# Editing a minibinder against a gamma-glutamylcyclotransferase

A tyrosine sits on a helix near the C-terminus of this target, a gamma-glutamylcyclotransferase from Bacillota (possibly just one domain of it), with isoleucines, lysines and acidic residues nearby. An 84-residue minibinder was modelled against that surface. Every structure and outcome here was predicted by computer, and none was measured.

Target sequence: MQKRYYAAYGSNLNIQQMKQRCPSARTIGTSTIPDYELLFKGNHRGAYLTIEARLDAEVPVGIWEVDPEAEMALDQYEDYPTLYYKKEMILPVHEFASGGIKDRPVFVYIMDESHPLAMPSREYIEICLVGYEDFNFDGSYIYIAINQYKKSVK

Starting binder: LEGLSDEELDEKEAELRSINREIRSIYLNLVFDQDYVDDHFGGLGIEKEDREEPYFDLLDSLIIETAATNKILMEVLAIQKARQ

Computed backbone of the complex, before any changes:
């Protein structure tokens, strides 16, 4: 089995946490998923980030190189394929090492769309926001996703 | 920003990162911390129940725009540093 590229948009942007979950994973660069929006959704266990199709929106992603052991650990953590499924796409990756852009096949975890919007814990949001800082992403993507939940319960 | 050394640009970047962390703290306190809301907005006659009113929606929007503006400023600093 070979290494793959994983596009993270949530808590796995947190480099310190990802070192604990997947010690063999390596940061490659950044990209953006067009026509998707960030949402907090959940079940009885809690609320987590996902993405869903939305025209003219976007989601910033950090790109990790993961080996089969790391992907297996991620699958278990994401409760794949029950809670999250995988989607493959090709993204232009701004690579840290070269400073250039290269199209890479990536996979992304997406929560089954039937789940409702939900408010995550403060701790989960903070882990994600540290990850956004780690990848130099605009934290407002997270705040907008929280506000989508707040609007849904008014 | 023209005429700043690499060290001065790094200091400005660190300042913007610190501001981002303050924005994060303020936003999360507004969402989750009733004592924070009471301490900072209780004297203004704004109750927790009013946080779902138009002025708290406006405050959330202002925080989001401030975070986005701060990110744009960080991008400007990065561009200036690359030119030097």

The binder initially laid helix 1 across target M119, R122, I125, L129 and E133, and helix 3 along the stretch from N136 to K154. Both helices reached the tyrosine, Y143. In what follows, residues numbered up to 84 are the binder's and higher numbers are the target's.

## R24→F + Y27→I + A68→H

In helix 1, R24 lay against L129 and formed a salt bridge with E133. Y27 rested on Y143 and I146, hydrogen-bonding to N147 and the Y143 backbone. A68, in helix 3, grazed D138 and S140.

The design scored below the start. H68 made hydrogen bonds to D138 and S140, but F24 kept only L129 and I27 only Y143. The losses along helix 1 probably outweighed the histidine's gains.

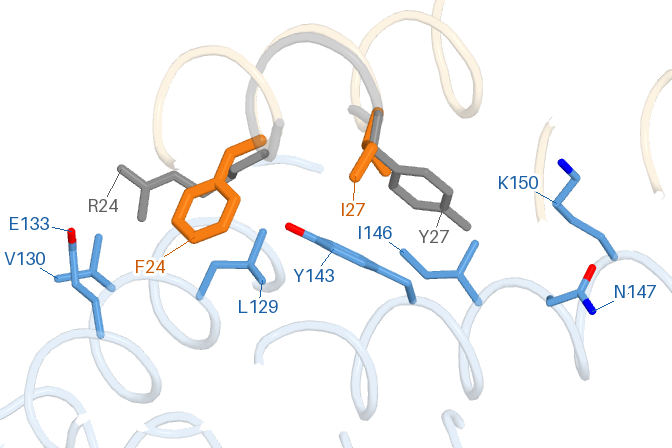
R24→F and Y27→I near target L129, E133, Y143 and I146, with old side chains gray, new ones orange and target residues blue. Dashes in these pictures mark polar contacts in a single prediction; only those that persist from model to model count as bonds in the text.

## F32→L + E52→D + A67→N

F32, in helix 1, nestled among target M119, R122 and I125. In helix 3, E52 just reached K154 and A67 lay against Y143.

This combination scored far below the start, and the prediction could not place it reliably. Shrinking F32 may have underfilled a greasy patch, although a polar side chain at 67 could also have contributed.

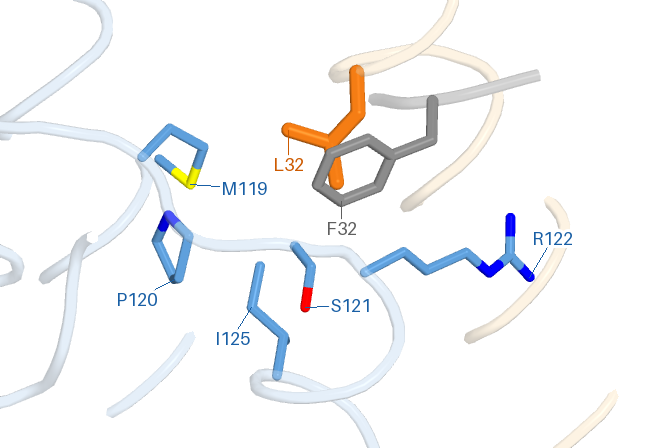
F32→L beside target M119, R122 and I125.

## E52→I + A68→E

Both old residues were peripheral, E52 brushing target K154 and A68 brushing D138 and S140.

Against the start, the pair scored lower. I52 found no lasting partner, E68 brought its negative charge close to D138, and binder K71 lost its hydrogen bond to the N136 backbone. Repulsion between the carboxylates is a plausible cause.

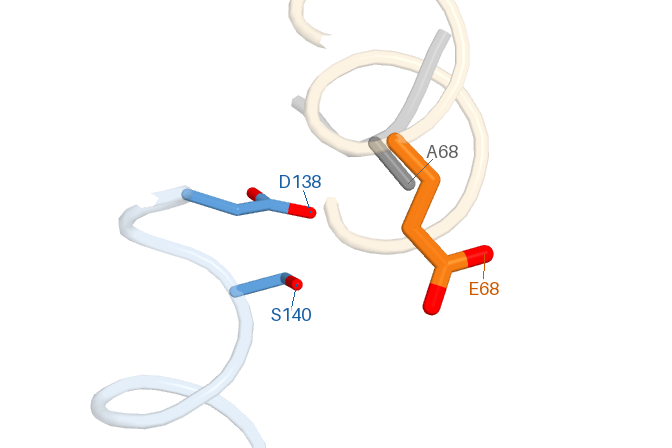
A68→E beside target D138 and S140.

## Y27→F + L28→Y + N29→E

These are consecutive residues of helix 1. Y27 contacted target Y143, I146 and N147, L28 sat against I125 and E126, and N29 hydrogen-bonded to R122.

The result fell far below the start, with no trustworthy binding mode to inspect. A tyrosine may have been too bulky for the leucine's place, but the three edits could not be separated.

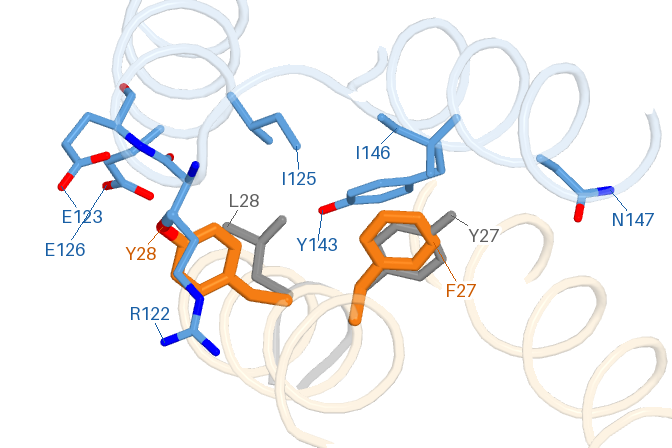
L28→Y and Y27→F near target I125, E126, Y143 and I146.

## I23→W + Y27→F + V31→L

Along helix 1, I23 skimmed target Y143 and V31 skimmed M119. Between them, Y27 combined ring contacts with hydrogen bonds to N147 and the Y143 backbone.

This design scored far above the start and became the best design so far, with all three edits carried forward. W23 still hardly met Y143, F27 kept Y143 and I146, and L31 reached M119, I146 and K150.

The binder also shifted. Y55 and F56 settled against K150 and F32 added S121, while I64 left the target and D60 lost its salt bridge to K150. A more continuous nonpolar surface probably helped, since a lysine's long stem makes a good partner for leucines and aromatic rings. Y27→F had also been in the preceding design, so it was evidently tolerable in the right company.

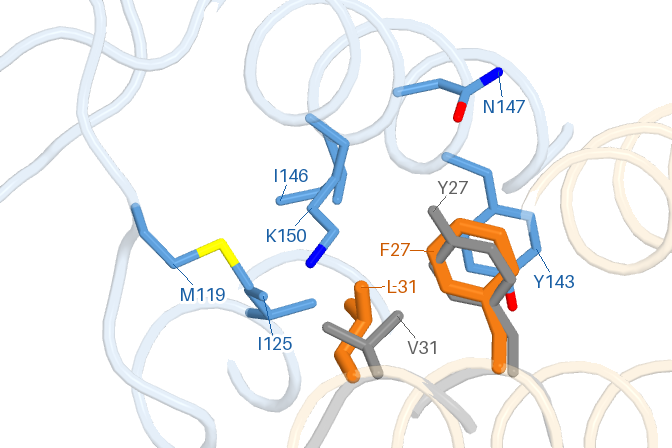
Y27→F and V31→L near target M119, Y143, I146 and K150.

## R24→E + E52→R

R24 still touched target L129 and paired with E133, while E52 now leaned on K154.

Reversing both charges left the design about level with the best design so far, and neither edit was kept. E24 retained L129 without the salt bridge, and R52 hydrogen-bonded to the V153 backbone. The bridge seemed dispensable, unless the two changes offset each other.

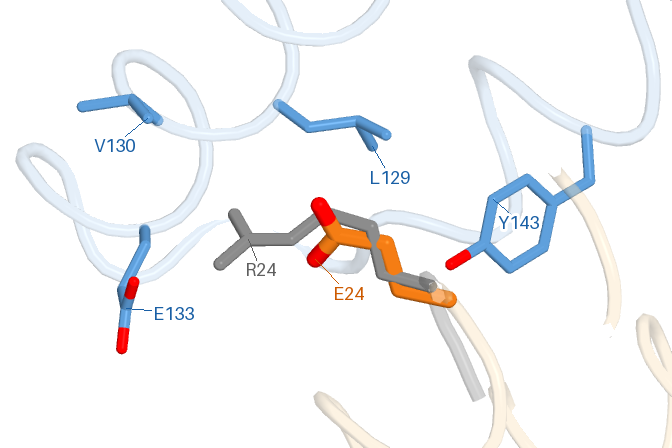
R24→E beside target L129 and E133.

## F27→V + F56→T

F27 covered target Y143 and I146, and F56, in helix 3, lay along K150 and K154.

With both rings replaced, the score dropped below the best design so far. V27 reached only Y143, T56 made no persistent contact, and Y55 came away from K150. Short, branched side chains probably could not span these gaps; I27 had likewise missed I146.

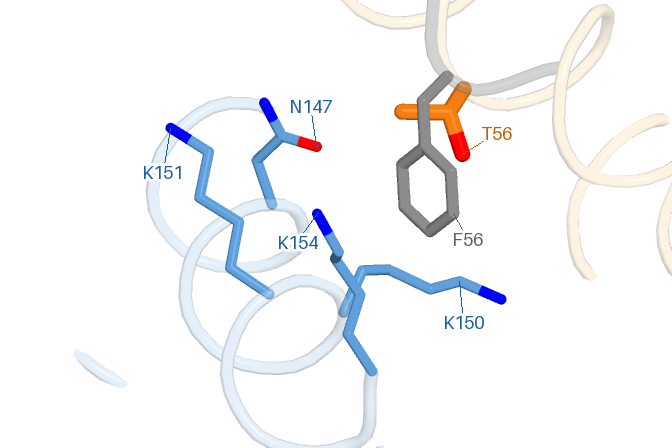
F56→T near target K150, K151 and K154.

## S18→K + A67→K

S18, in helix 1, had no regular partner on the target, and A67 now only grazed D138 and S140.

The two lysines scored much the same as the best design so far and were not retained. K18 stayed clear of the target, and K67 leaned on S140 without pairing with D138. Both apparently lay too near the margin to matter much.

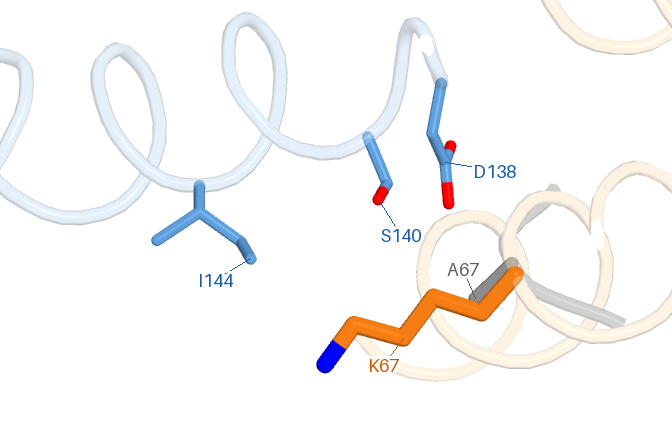
A67→K near target D138, S140 and I144.

## L31→Y + F56→Q

L31 sat among target M119, I146 and K150, while F56 flanked K150 and K154.

The design came in below the best design so far. Y31 kept the leucine's partners, but Q56 exchanged the lysines for a hydrogen bond to N147, and D60 lost its own bond to that residue. As with T56, giving up the ring may have been costly, though crowding by Y31 could not be excluded.

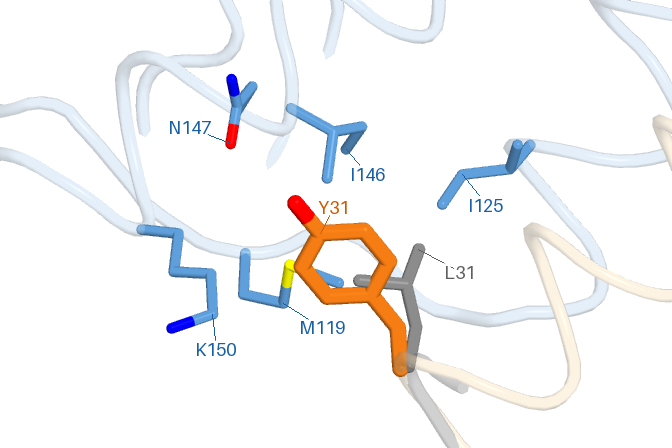
L31→Y among target M119, I146 and K150.

## F27→Y + L59→Y + K81→I

F27 lay against target Y143 and I146. In helix 3, L59 was at the edge of N147 and K81 only just met G99.

These edits scored below the best design so far. Y27 kept the ring contacts without regaining its original hydrogen bonds, and I81 had no stable partner. Y59 bonded to the Y143 backbone and pressed against N147 and K150, while D60 and I63 lost contacts with N147. The larger residue at 59 may have displaced its neighbours.

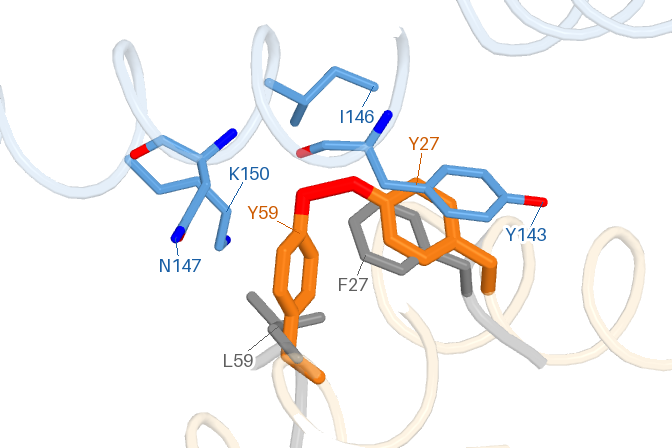
F27→Y and L59→Y around target Y143, I146, N147 and K150.

## W23→I + N70→Q

W23 made only glancing contact with target Y143. N70, in helix 3, touched and hydrogen-bonded to D138 in a target loop.

The pair scored above the best design so far and took its place, so both edits went forward. The restored I23 skimmed Y143 just as the tryptophan had. Q70, longer by one methylene, bonded to the N136 backbone and lay against F137 and D138. Elsewhere, L28 gained R122 and R24 lost its bridge to E133. Glutamine's extra reach is the likelier explanation, although it was not tested alone.

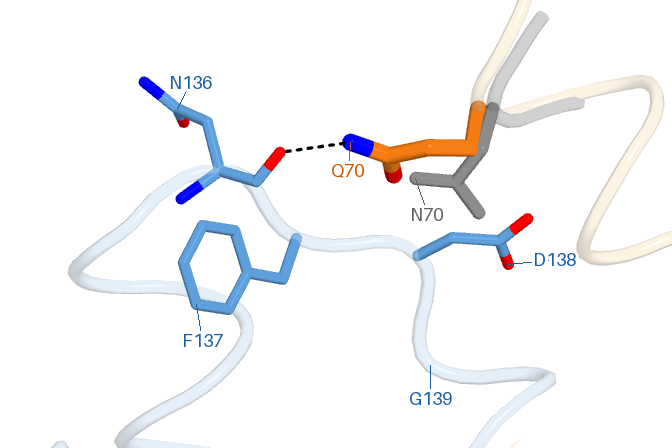
N70→Q beside target N136, F137 and D138.

## L59→T + D60→H + T66→V

In helix 3, L59 rested on target N147, and D60 hydrogen-bonded to N147 and formed a salt bridge with K151. T66 fitted against G139, S140 and Y143.

The score was essentially unchanged from the best design so far, and the edits were left behind. T59 supplied a hydrogen bond to N147, perhaps compensating for H60, which scarcely reached it. V66 kept the threonine's contacts, suggesting that shape mattered more there than the hydroxyl.

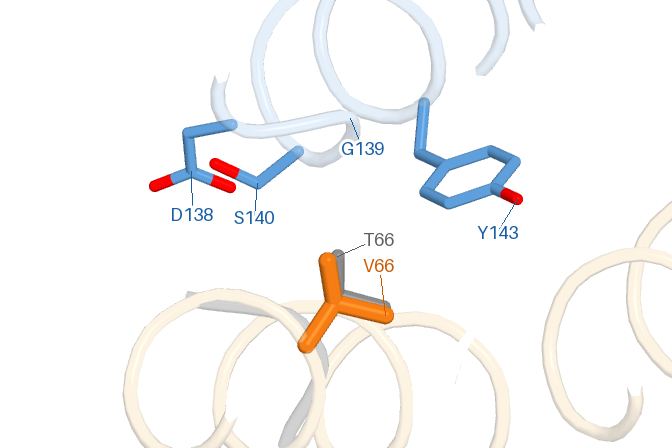
T66→V against target G139, S140 and Y143.

## N29→Y + T66→Y

N29 hydrogen-bonded to target R122, and T66 sat close against G139, S140 and Y143.

Two tyrosines put this design far below the best design so far. Y29 had only slight contact with R122. Y66 kept the same neighbours, but Q70 lost F137 and its bond to the N136 backbone. A large ring at 66 may have pushed helix 3 away from the loop, compounding the loss at R122.

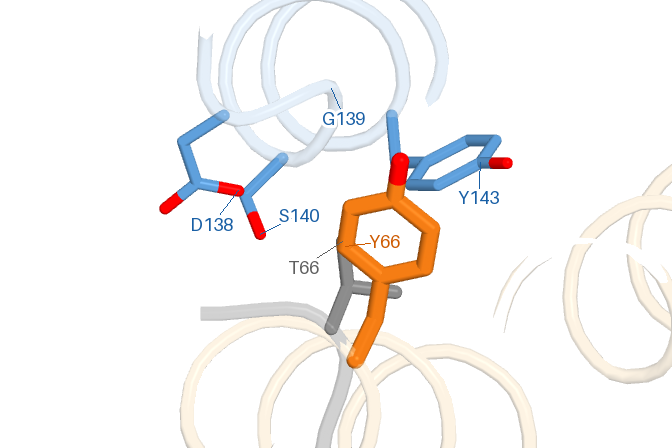
T66→Y against target G139, S140 and Y143.

## I23→V + Y55→N

I23 lay at the fringe of target Y143, while Y55, in helix 3, rested against K150.

The score was below that of the best design so far, even though R24 recovered its bridge to E133. V23 grazed Y143 as before, whereas N55 lost steady contact with the target. Uncovering the K150 stem was the more probable cause.

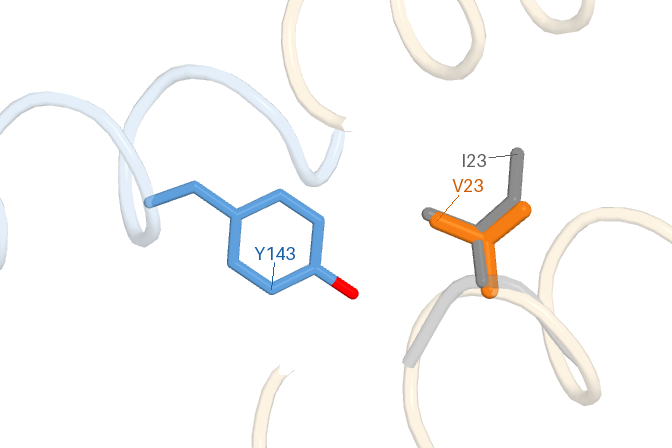
I23→V near target Y143.

## N29→E + Y55→S + T66→I

The old residues held three separate spots on the target: N29 at R122, Y55 at K150, and T66 at G139, S140 and Y143.

Together the edits scored far below the best design so far. E29 formed a salt bridge with R122, but L28 lost that arginine and S55 no longer held K150. I66 kept the same partners, though its extra bulk may have fitted poorly beside the glycine. The new salt bridge was not enough to compensate.

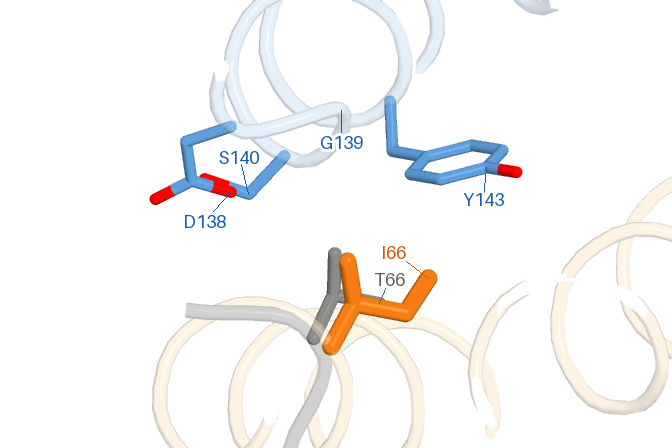
T66→I against target G139, S140 and Y143.

## L28→Q + I63→F + T66→Q

L28 touched target R122, I125 and E126. In helix 3, I63 sat among Y143, I144 and N147, a turn from T66 on G139, S140 and Y143.

This design also landed far below the best design so far. Q28 kept R122 and I125 and hydrogen-bonded to E126, and F63 kept its partners, but Q66 lost G139 and D60 lost its bond to N147. Added bulk around Y143 and a polar group against I125 were both plausible costs.

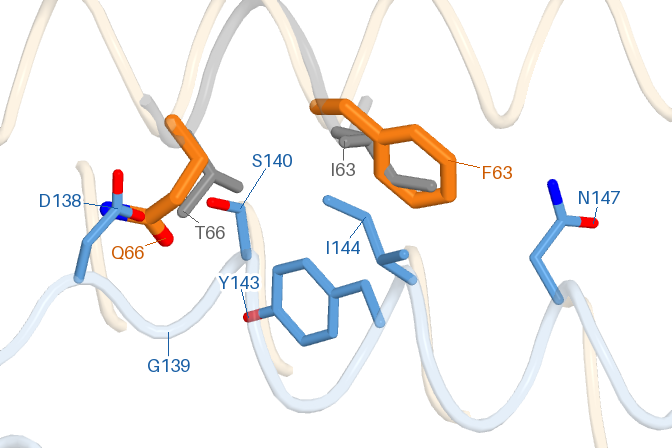
I63→F and T66→Q around target S140, Y143, I144 and N147.

## Y55→D + L77→M

Y55 lay along target K150, and L77, late in helix 3, touched N136.

The design scored below the best design so far. M77 preserved the N136 contact, while D55 made no lasting contact despite its charge complementing K150. As with asparagine and serine, the likely problem was losing a ring that could reach the lysine's stem.

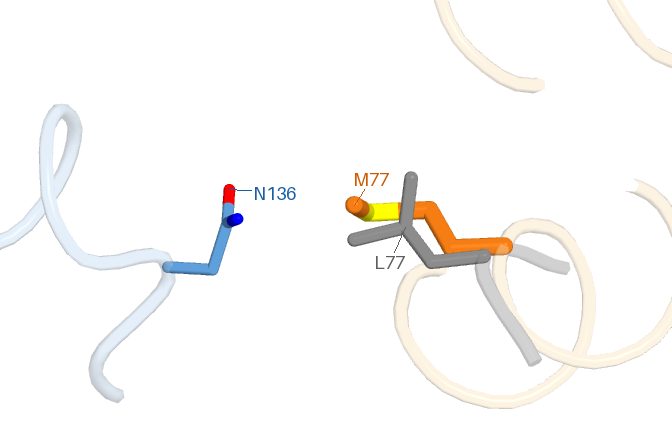
L77→M beside target N136.

## The best design overall

The design made by W23→I + N70→Q finished best, scoring far above the start with a confidently predicted interface. Its net changes were Y27→F + V31→L + N70→Q.

Final binder: LEGLSDEELDEKEAELRSINREIRSIFLNLLFDQDYVDDHFGGLGIEKEDREEPYFDLLDSLIIETAATQKILMEVLAIQKARQ

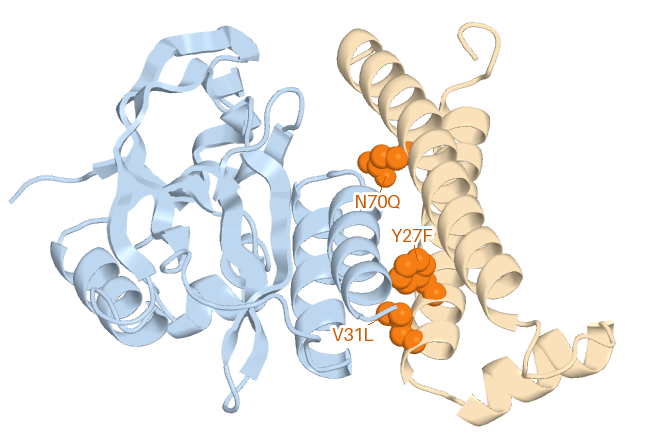
The final complex, with the target pale blue, the binder pale orange and side chains that differ from the start as orange spheres.

## What the target wants from a binder

The edits came in groups, so these preferences are inferences. On helix 1, the predictions favored a nonpolar strip: F27 against target Y143 and I146, L28 against I125, L31 between M119 and K150, and F32 over M119 and I125. Designs that shrank 27 or 32 scored lower, as did those replacing L28 or the R122 partner N29.

On helix 3, they favored rings at 55 and 56 along the target's lysine stems, isoleucine at 63, a compact threonine or valine at 66, and a glutamine at 70 long enough to reach the N136 backbone.

The predictions argued against short or polar replacements for those rings, extra bulk at 66, and an acid at 68 beside target D138. Salt bridges from 24 and 60 appeared optional, and added polar contacts generally did not rescue a design that had given up nonpolar fit.